# Fitting a nanobody to a greasy, acidic patch on a nucleotidyltransferase

Greasy side chains favor burial, while charged ones resist it unless they find a partner. This site on a Pseudomonadota nucleotidyltransferase posed both problems at once: its helices mixed leucines and isoleucines with glutamates, beside a loop with backbone groups available for hydrogen bonding. Every structure here was computed, and every effect on binding came from calculation rather than experiment.

The target: MERLTRRLALARQALETLLELTILKAPNRIERDAAIQRFEYTVEACWKAAQAVLDTRFGVVVASPKPVVRACAQNGLLTEADGHAAMAMIDDHNLTSHTYNENLAAAIHGRLATHAGLMERWLEALENSAKVE

The starting nanobody: QVQLVESGGGSVQAGGSLRLSCAASGSISSLLVMGWYRQAPGKQRELVAAIDRDGNTLYADFVKGRFTISRDNAKNTVYLQMNSLKPEDTAVYYCKALELGAIRPGELDPYWGQGTQVTVSS

Backbone model:
């Protein structure tokens, strides 16, 4: 209960900051790298919160991001379409260790608004599922 | 360090208007985004609106065109014009500024104002 509530609160706080950063149209390199780093953190917080919801509310134990996404789609915490989008988001998260590549960093940054919208829908579903009654 | 001073809160009747102001001072050159959050009794704090240095904006869905965020760069002040106020808009409104951290690359430092009460009577 308290661990689940804390996980959800951390994910919500991370997402709020990421959403604010998505309004930057022409970030410089430092600002872009900050937005990508916040994206990394937010994805981590979201799938960890999803893992906790799956365990606590659904009795499903999964240990890594893509299995968590798959289980969320299977249990109605993501739509089928958003499950596919979340898989692509996890791929971008895995690519962030290579953002010394300027073209890759720009491409990931260009997708951040789409990813943040997905995580908003995902986190809303997780929060609703965590409410008992 | 950044300091935020809010003003403009108060009580109004439903359908009325208020304008909130938030003046930023201190080490403000690294501010990326400023905005407004609100917290009603028993609810989580939620984003209302945000604006960056270039004037790009973001609004929560519940705003539905009733609120407008704006920025005066010369004064380092952001405003929230709130029109067509409803009783459900009753909350403490907080100014937030997001600074790019100088010590750890990519770290983001949020600063919060003390909050200003907005009360909308039916």
């Amino acid at each position: 209960m308290e661990r689940l509530t804390r996980r959800l609160a951390l994910a919500r706080q991370a997402l709020e900051t990421l959403l604010e950063l998505t309004i930057l149209k022409a970030p410089n390199r430092i600002e872009r790298d900050a937005a990508i780093q916040r994206f990394e953190y937010t994805v981590e917080a979201c799938w960890k919160a999803a893992q906790a919801v799956l365990d606590t509310r659904f009795g499903v134990v999964v240990a890594s991001p893509k299995p968590v996404v798959r289980a969320c789609a299977q249990n109605g915490l993501l739509t089928e379409a958003d499950g596919h989008a979340a898989m692509a988001m996890i791929d971008d998260h895995n690519l962030t260790s290579h953002t010394y590549n300027e073209n890759l960093a720009a491409a990931i940054h260009g997708r951040l608004a789409t990813h943040a919208g997905l995580m908003e829908r995902w986190l809303e579903a997780l929060e609703n599922s965590a409410k008992v009654e | 360090q950044v300091q935020l001073v809010e003003s403009g809160g108060g009580s109004v009747q439903a359908g009325g208007s208020l304008r909130l102001s938030c003046a930023a001072s201190g080490s403000i050159s690294s501010l990326l985004v400023m905005g407004w959050y609100r917290q009603a009794p028993g609810k989580q704090r939620e984003l209302v609106a945000a604006i960056d240095r270039d004037g790009n904006t973001l609004y929560a869905d519940f705003v539905k065109g009733r609120f407008t965020i704006s920025r005066d760069n010369a004064k380092n002040t952001v405003y929230l014009q709130m029109n067509s106020l409803k009783p459900e808009d009753t909350a403490v409104y907080y100014c937030k500024a997001l600074e790019l951290g100088a010590i750890r690359p990519g770290e983001l430092d949020p600063y919060w104002g003390q909050g200003t009460q907005v009360t909308v009577s039916s």

Numbering runs sequentially along each chain, not by an antibody scheme. Each mutant was built on and compared with the template, the best design up to that point.

At the start, the binder's Tyr37 and Lys96 made polar contacts with the target's Glu20, and the binder's Arg53 paired with the target's Glu31. Leucines from all three binding loops, the CDRs, supplied nonpolar packing.

## Asp52Met and Asn56Glu

When these CDR2 swaps were modeled, the complex was severely destabilized. Asp52 had rested against the target's Ile23 and Leu24, and Asn56 against its Lys25. Methionine beside greasy residues and glutamate beside lysine sounded complementary, but the mutant had no reliable pose in which to check either pairing. Neither swap was kept.

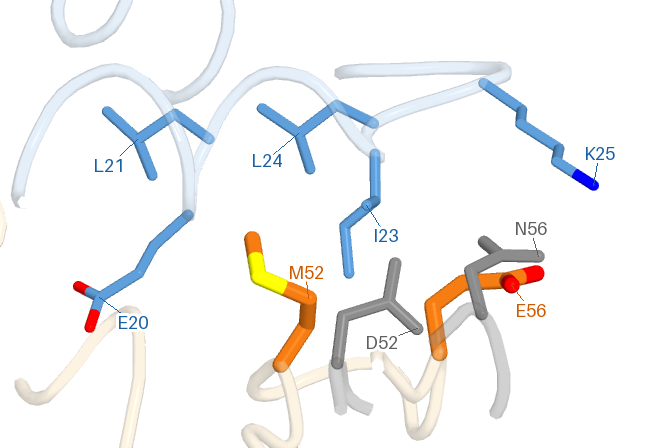
Asp52Met and Asn56Glu near the target's Ile23, Leu24 and Lys25, with old side chains gray, new ones orange and target residues blue. These views use one predicted model apiece and draw its polar contacts as dashes; only those that persist from model to model count as bonds in the text.

## Asp52Glu, Leu98Tyr and Leu108Gly

My read on this trio: probably a large loss in affinity. In CDR3, Leu98 had covered the target's Thr17 and Leu21, and Leu108 its Leu21 and Ala34. Tyrosine added bulk, glycine removed a side chain, and glutamate lengthened the acid in CDR2. Any of these could have hurt, and the model found no convincing placement. The template stayed.

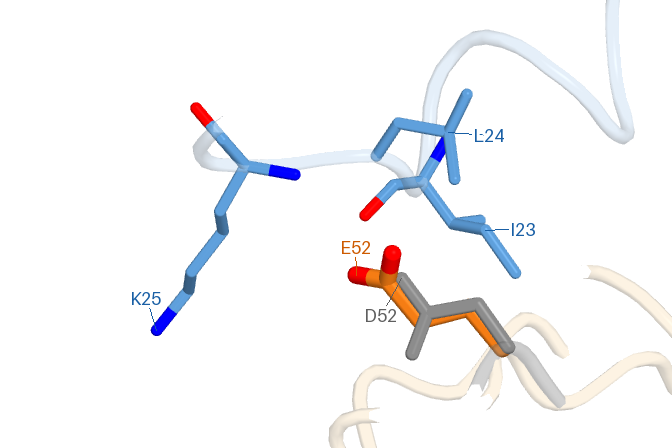
Asp52Glu laid onto the template's pose, beside the target's Ile23, Leu24 and Lys25.

## Ser30Gly

The predicted interface after Ser30Gly was about as stable as before. Neither serine nor glycine made lasting contact with the target from this CDR1 position. Elsewhere, the binder's Leu98 picked up packing on the target's Glu20, with no evident benefit. The swap was not carried forward.

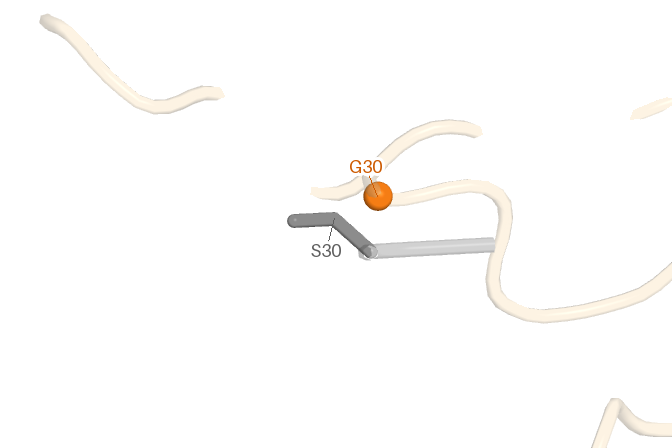
Ser30Gly, with no target residue near enough to draw.

## Leu98Met

With Leu98Met present, the binder's predicted hold loosened drastically, and the swap was dropped. Leucine had lain against the target's Thr17 and Leu21; with methionine, no trustworthy pose emerged. Both are hydrophobic, so this lone swap suggested that shape mattered, with compact, branched leucine fitting where a longer, more flexible chain did not.

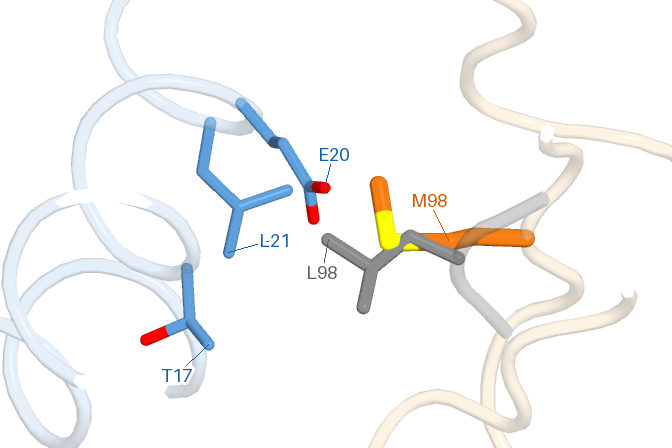
Leu98Met beside the target's Thr17, Glu20 and Leu21.

## Asp52Leu, Thr57Tyr and Leu58Tyr

Modeling these CDR2 swaps left the complex far less stable. All three original residues had been near the target's Ile23: Asp52 and Leu58 pressed against it, Thr57 only grazed it, and Leu58 also reached the target's Leu19. Two new aromatic rings might have crowded the area, but the uncertain pose left that a guess. The template was unchanged.

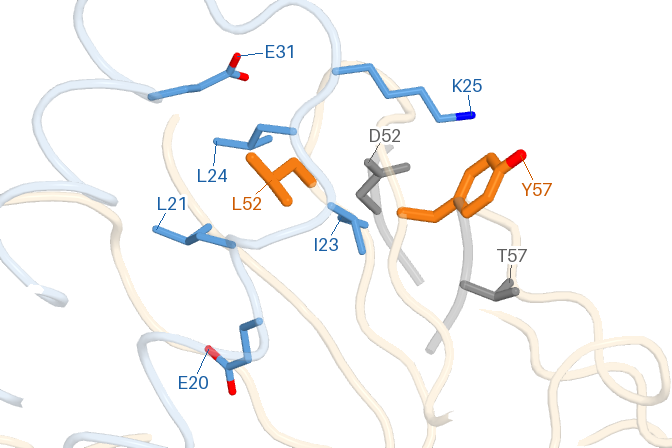
Asp52Leu and Thr57Tyr, with target residues including Ile23, Leu24 and Glu31.

## Leu100Phe, Gly106Ser and Leu108Asp

I read this CDR3 mutant as a probable loss in affinity. Leu100 had leaned on the target's Ile30, Gly106 had brushed its Ala34 and Gln37, and Leu108 had covered its Leu21 and Ala34. Putting a charge on that last nonpolar patch looked costly, though without a dependable pose I could not separate the three effects. None was adopted.

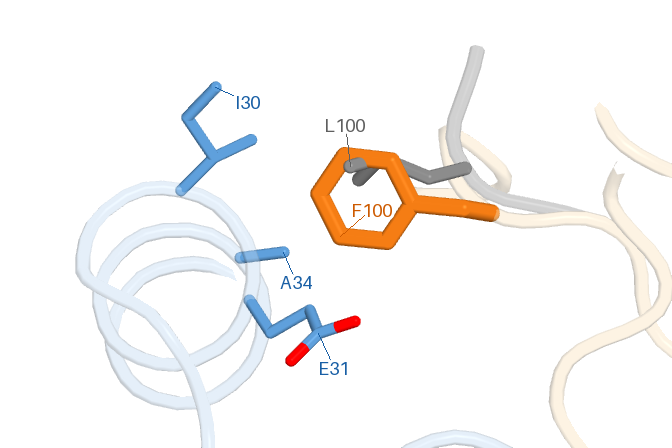
Leu100Phe next to the target's Ile30, Glu31 and Ala34.

## Asn56Asp, Gly106Pro and Leu108Asp

After these swaps, the modeled interface was much less stable, and the template stood. The binder could not be placed with confidence, so nothing showed whether Asp56 paired with the target's Lys25. Aspartate again replaced the leucine facing the target's Leu21 and Ala34, while proline might have forced CDR3 out of a shape that glycine allowed.

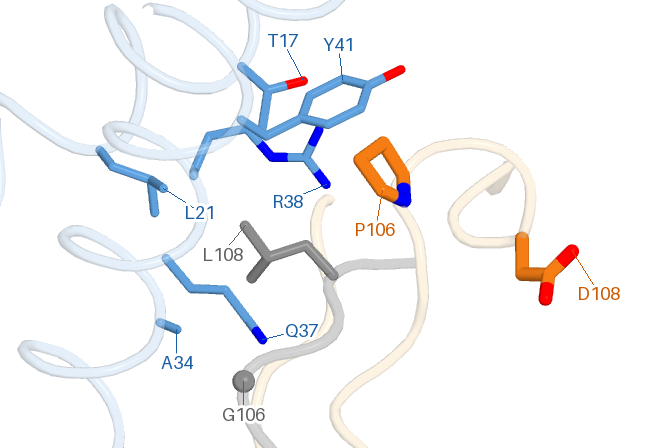
Gly106Pro and Leu108Asp laid onto the template's pose, near the target's Leu21, Ala34, Gln37 and Arg38.

## Asp52Ser

With Asp52Ser in place, the predicted hold tightened, and this mutant became the template. Aspartate had touched the target's Ile23 and Leu24, whereas serine kept only Ile23. A small, neutral side chain plausibly spared the cost of holding a charge against greasy neighbors.

Nearby, the binder's Asn56 now hydrogen-bonded to the backbone of the target's Ile23. The binder's Leu47 and Leu98 also gained packing on the target's Glu16 and Glu20, respectively, though the latter contact had appeared with Ser30Gly to no effect.

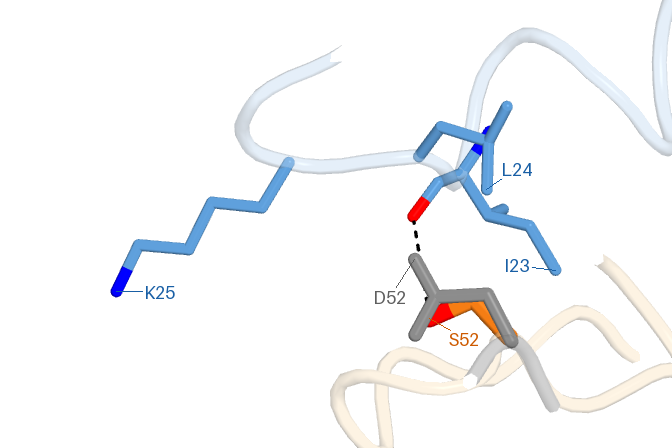
Asp52Ser beside the target's Ile23, Leu24 and Lys25.

## Ala50Val, Ser52Tyr and Asn56Trp

When this set was modeled, the complex was badly destabilized, so the template remained. Each swap enlarged a CDR2 residue facing the target's Ile23, and tryptophan replaced the asparagine that had bonded to its backbone. Overcrowding seemed a reasonable explanation, although no credible pose was available to confirm it.

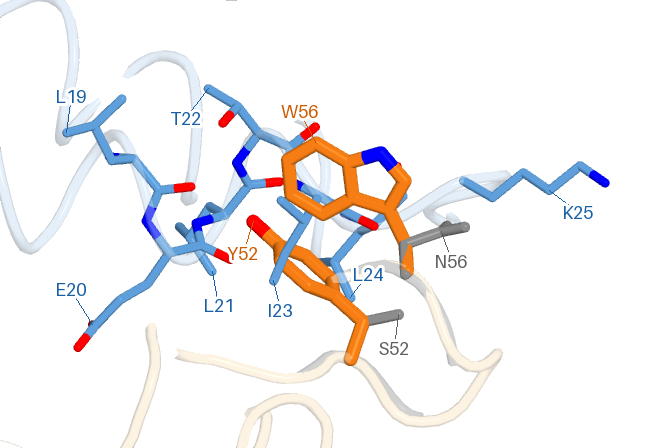
Asn56Trp and Ser52Tyr laid onto the template's pose, along the target's stretch from Leu19 to Lys25.

## Glu107Ala

My read on Glu107Ala: probably no real difference in affinity. This CDR3 position had no persistent contact with the target as either residue, so the charge appeared dispensable. The template kept its glutamate.

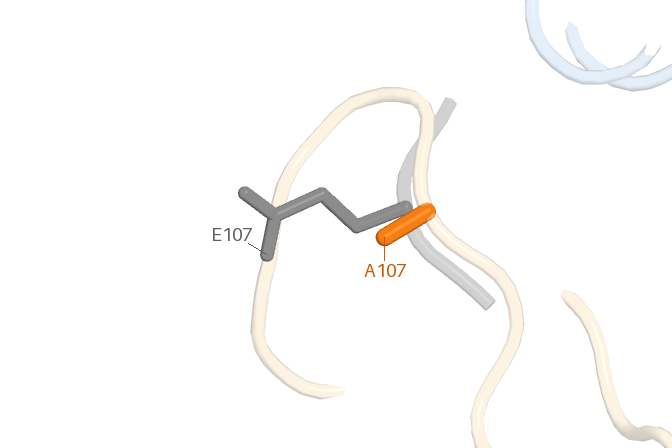
Glu107Ala, with no target residue within drawing range.

## Leu58Pro, Lys96His and Leu108Ile

The interface after these swaps was plausibly less stable, and they were set aside. The binder shifted in the model. Histidine hydrogen-bonded to the target's Glu20 but lacked lysine's salt bridge. Pro58 met the target's Ile23 and Leu24 instead of Leu19 and Ile23, and Ile108 left the target's Leu21 and Ala34 for its Gln13.

New hydrogen bonds, from the binder's Ser52 and Asp54 to the target's Glu31 and Asn28 respectively, apparently did not make up for the losses.

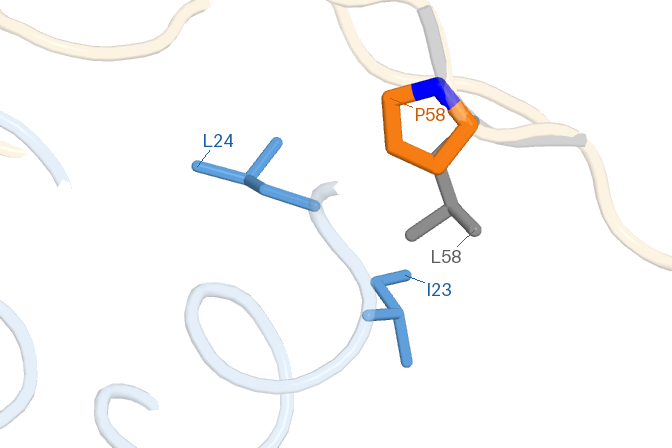
Leu58Pro near the target's Ile23 and Leu24, with the old binder laid onto the new pose.

## Asp54Glu and Pro105Arg

With both swaps present, the modeled grip strengthened, making this the new template. Asp54 in CDR2 had made no regular contact. Glutamate, one methylene longer, lay along the target's Leu24, Lys25 and Ala26 and hydrogen-bonded to the backbone of the latter two. Arg105 in CDR3 merely skimmed the target's Gln37, where proline had made no steady contact.

The binder's Arg53 also gained packing on the target's Leu24, while its Leu47 let go of the target's Glu16. Glutamate's reach looked like the likelier source of the gain, but neither swap was tested alone.

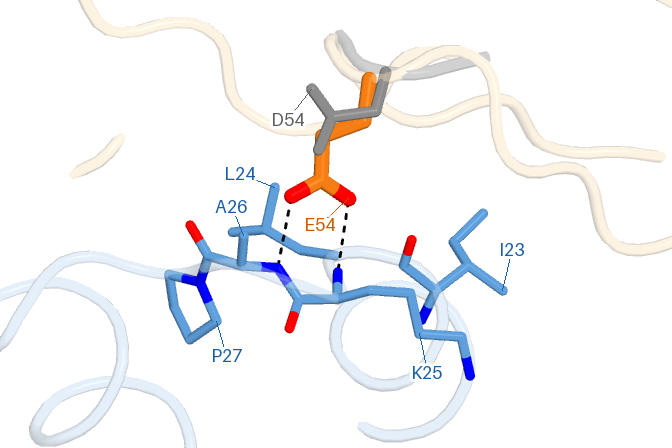
Asp54Glu beside the target's Leu24, Lys25 and Ala26.

## Val33Thr, Glu99Gln and Glu107Ala

Modeling this trio stabilized the complex, and all three swaps entered the template. Val33 in CDR1 had by now settled against the target's Glu20. Threonine, nearly the same shape, preserved that packing and added a hydrogen bond, giving the acid a polar partner.

Positions 99 and 107 in CDR3 had no stable target contacts before or after, and Glu107Ala had been neutral alone. That pointed toward Thr33, though removing two negative charges might also have helped against an acidic site.

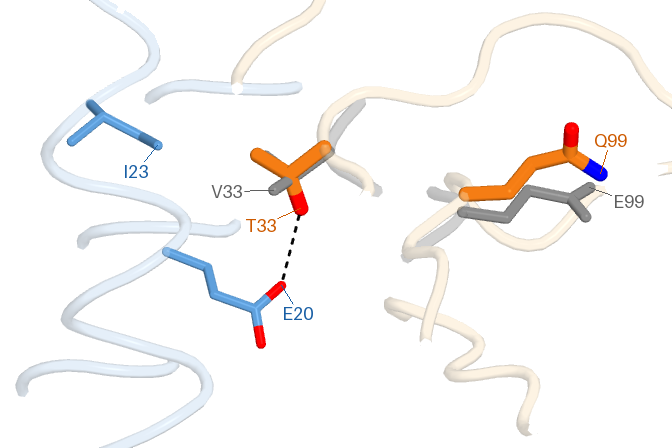
Val33Thr and Glu99Gln, shown with the target's Glu20 and Ile23.

## Leu32Phe, Thr33Asn and Ser52Leu

I read these swaps as probably a steep loss in affinity, and the template stayed put. Leu32 in CDR1 had sat against the target's Leu24 and Glu31. Thr33 had bonded to the target's Glu20, and Ser52 by this stage to the backbone of its Ile23. Leucine could not replace serine's hydroxyl, and all three replacements were larger, but the pose was too uncertain to single out a cause.

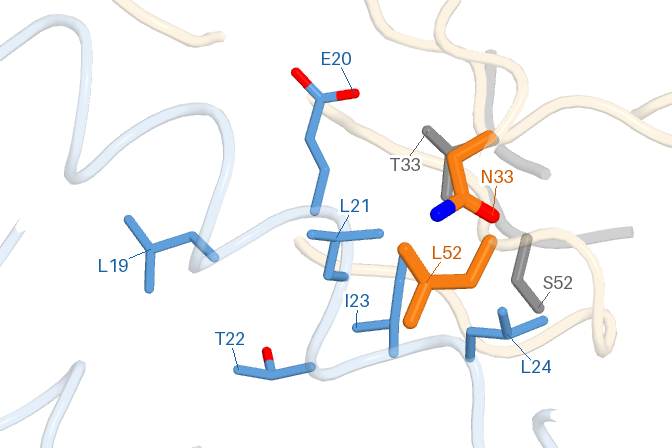
Ser52Leu and Thr33Asn laid onto the template's pose, near the target's Glu20, Ile23 and Leu24.

## Thr33Val, Ser52Asp and Glu54Asp

After these three reversions, the predicted interface was far less stable, and none was retained. Val33 lost the hydrogen bond to the target's Glu20 and made only glancing contacts. Asp52 still touched the target's Ile23 and Leu24 but lacked the backbone bond, and Asp54 fell out of steady contact with the target's loop. This supported the three polar residues as a group, without ranking them.

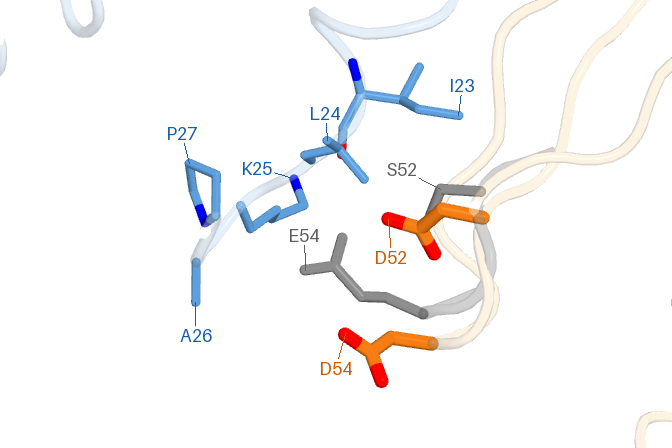
Ser52Asp and Glu54Asp beside the target's stretch from Ile23 to Pro27.

## Thr33Ile and Leu100Phe

With this pair present, the predicted hold loosened, and the template was kept. Isoleucine lay against the target's Glu20 and Ile23 but could not hydrogen-bond to the acid. Phenylalanine retained leucine's contacts with the target's Ile30 and Glu31 and added its Ala34, while the binder's Leu108 lost touch with the target's Arg38. The extra nonpolar surface apparently did not repay what was lost.

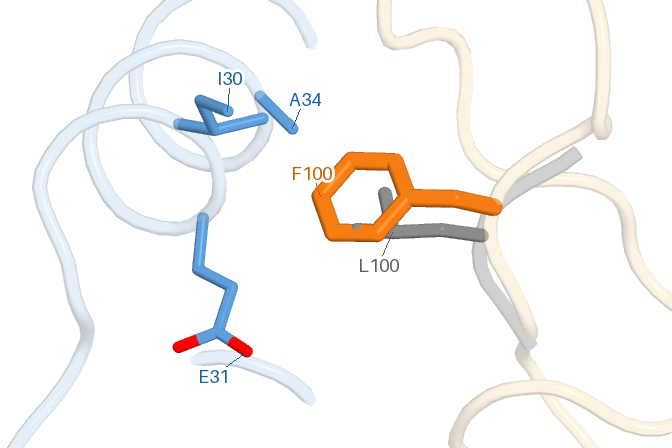
Leu100Phe against the target's Ile30, Glu31 and Ala34.

## What this target wants from a binder

The best design carried Val33Thr, Asp52Ser, Asp54Glu, Glu99Gln, Pro105Arg and Glu107Ala. It had a confidently modeled interface and was predicted to bind far better than the starting nanobody.

The final sequence: QVQLVESGGGSVQAGGSLRLSCAASGSISSLLTMGWYRQAPGKQRELVAAISREGNTLYADFVKGRFTISRDNAKNTVYLQMNSLKPEDTAVYYCKALQLGAIRRGALDPYWGQGTQVTVSS

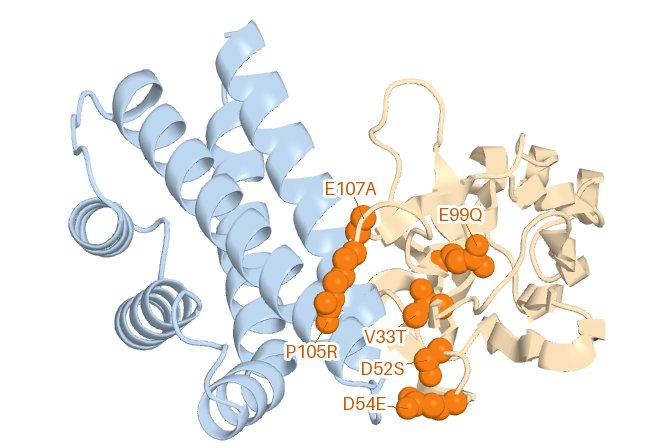
The final complex, with the target pale blue, the binder pale orange and the changed side chains as orange spheres.

The predictions favored polar partners for the target's glutamates. The binder's Thr33, Tyr37 and Lys96 surrounded the target's Glu20, while the binder's Arg45 and Arg53 formed salt bridges with the target's Glu16 and Glu31, respectively.

In CDR2, they favored small, neutral hydrogen-bonding residues, Ser52 and Asn56, against the backbone of the target's Ile23, along with a Glu54 long enough to reach the backbone of its Lys25 and Ala26. The binder's leucines at 32, 58, 98, 100 and 108 carried the nonpolar packing, and at 98 even methionine was strongly disfavored.

The models argued against bulk or negative charge at binder position 52, a purely greasy residue at 33, and replacing Lys96 or the packing leucines, although most of that evidence came from combined swaps. The binder's positions 30 and 107 appeared tolerant. Overall, the predictions favored keeping the leucines and choosing polar side chains just long enough to reach a partner.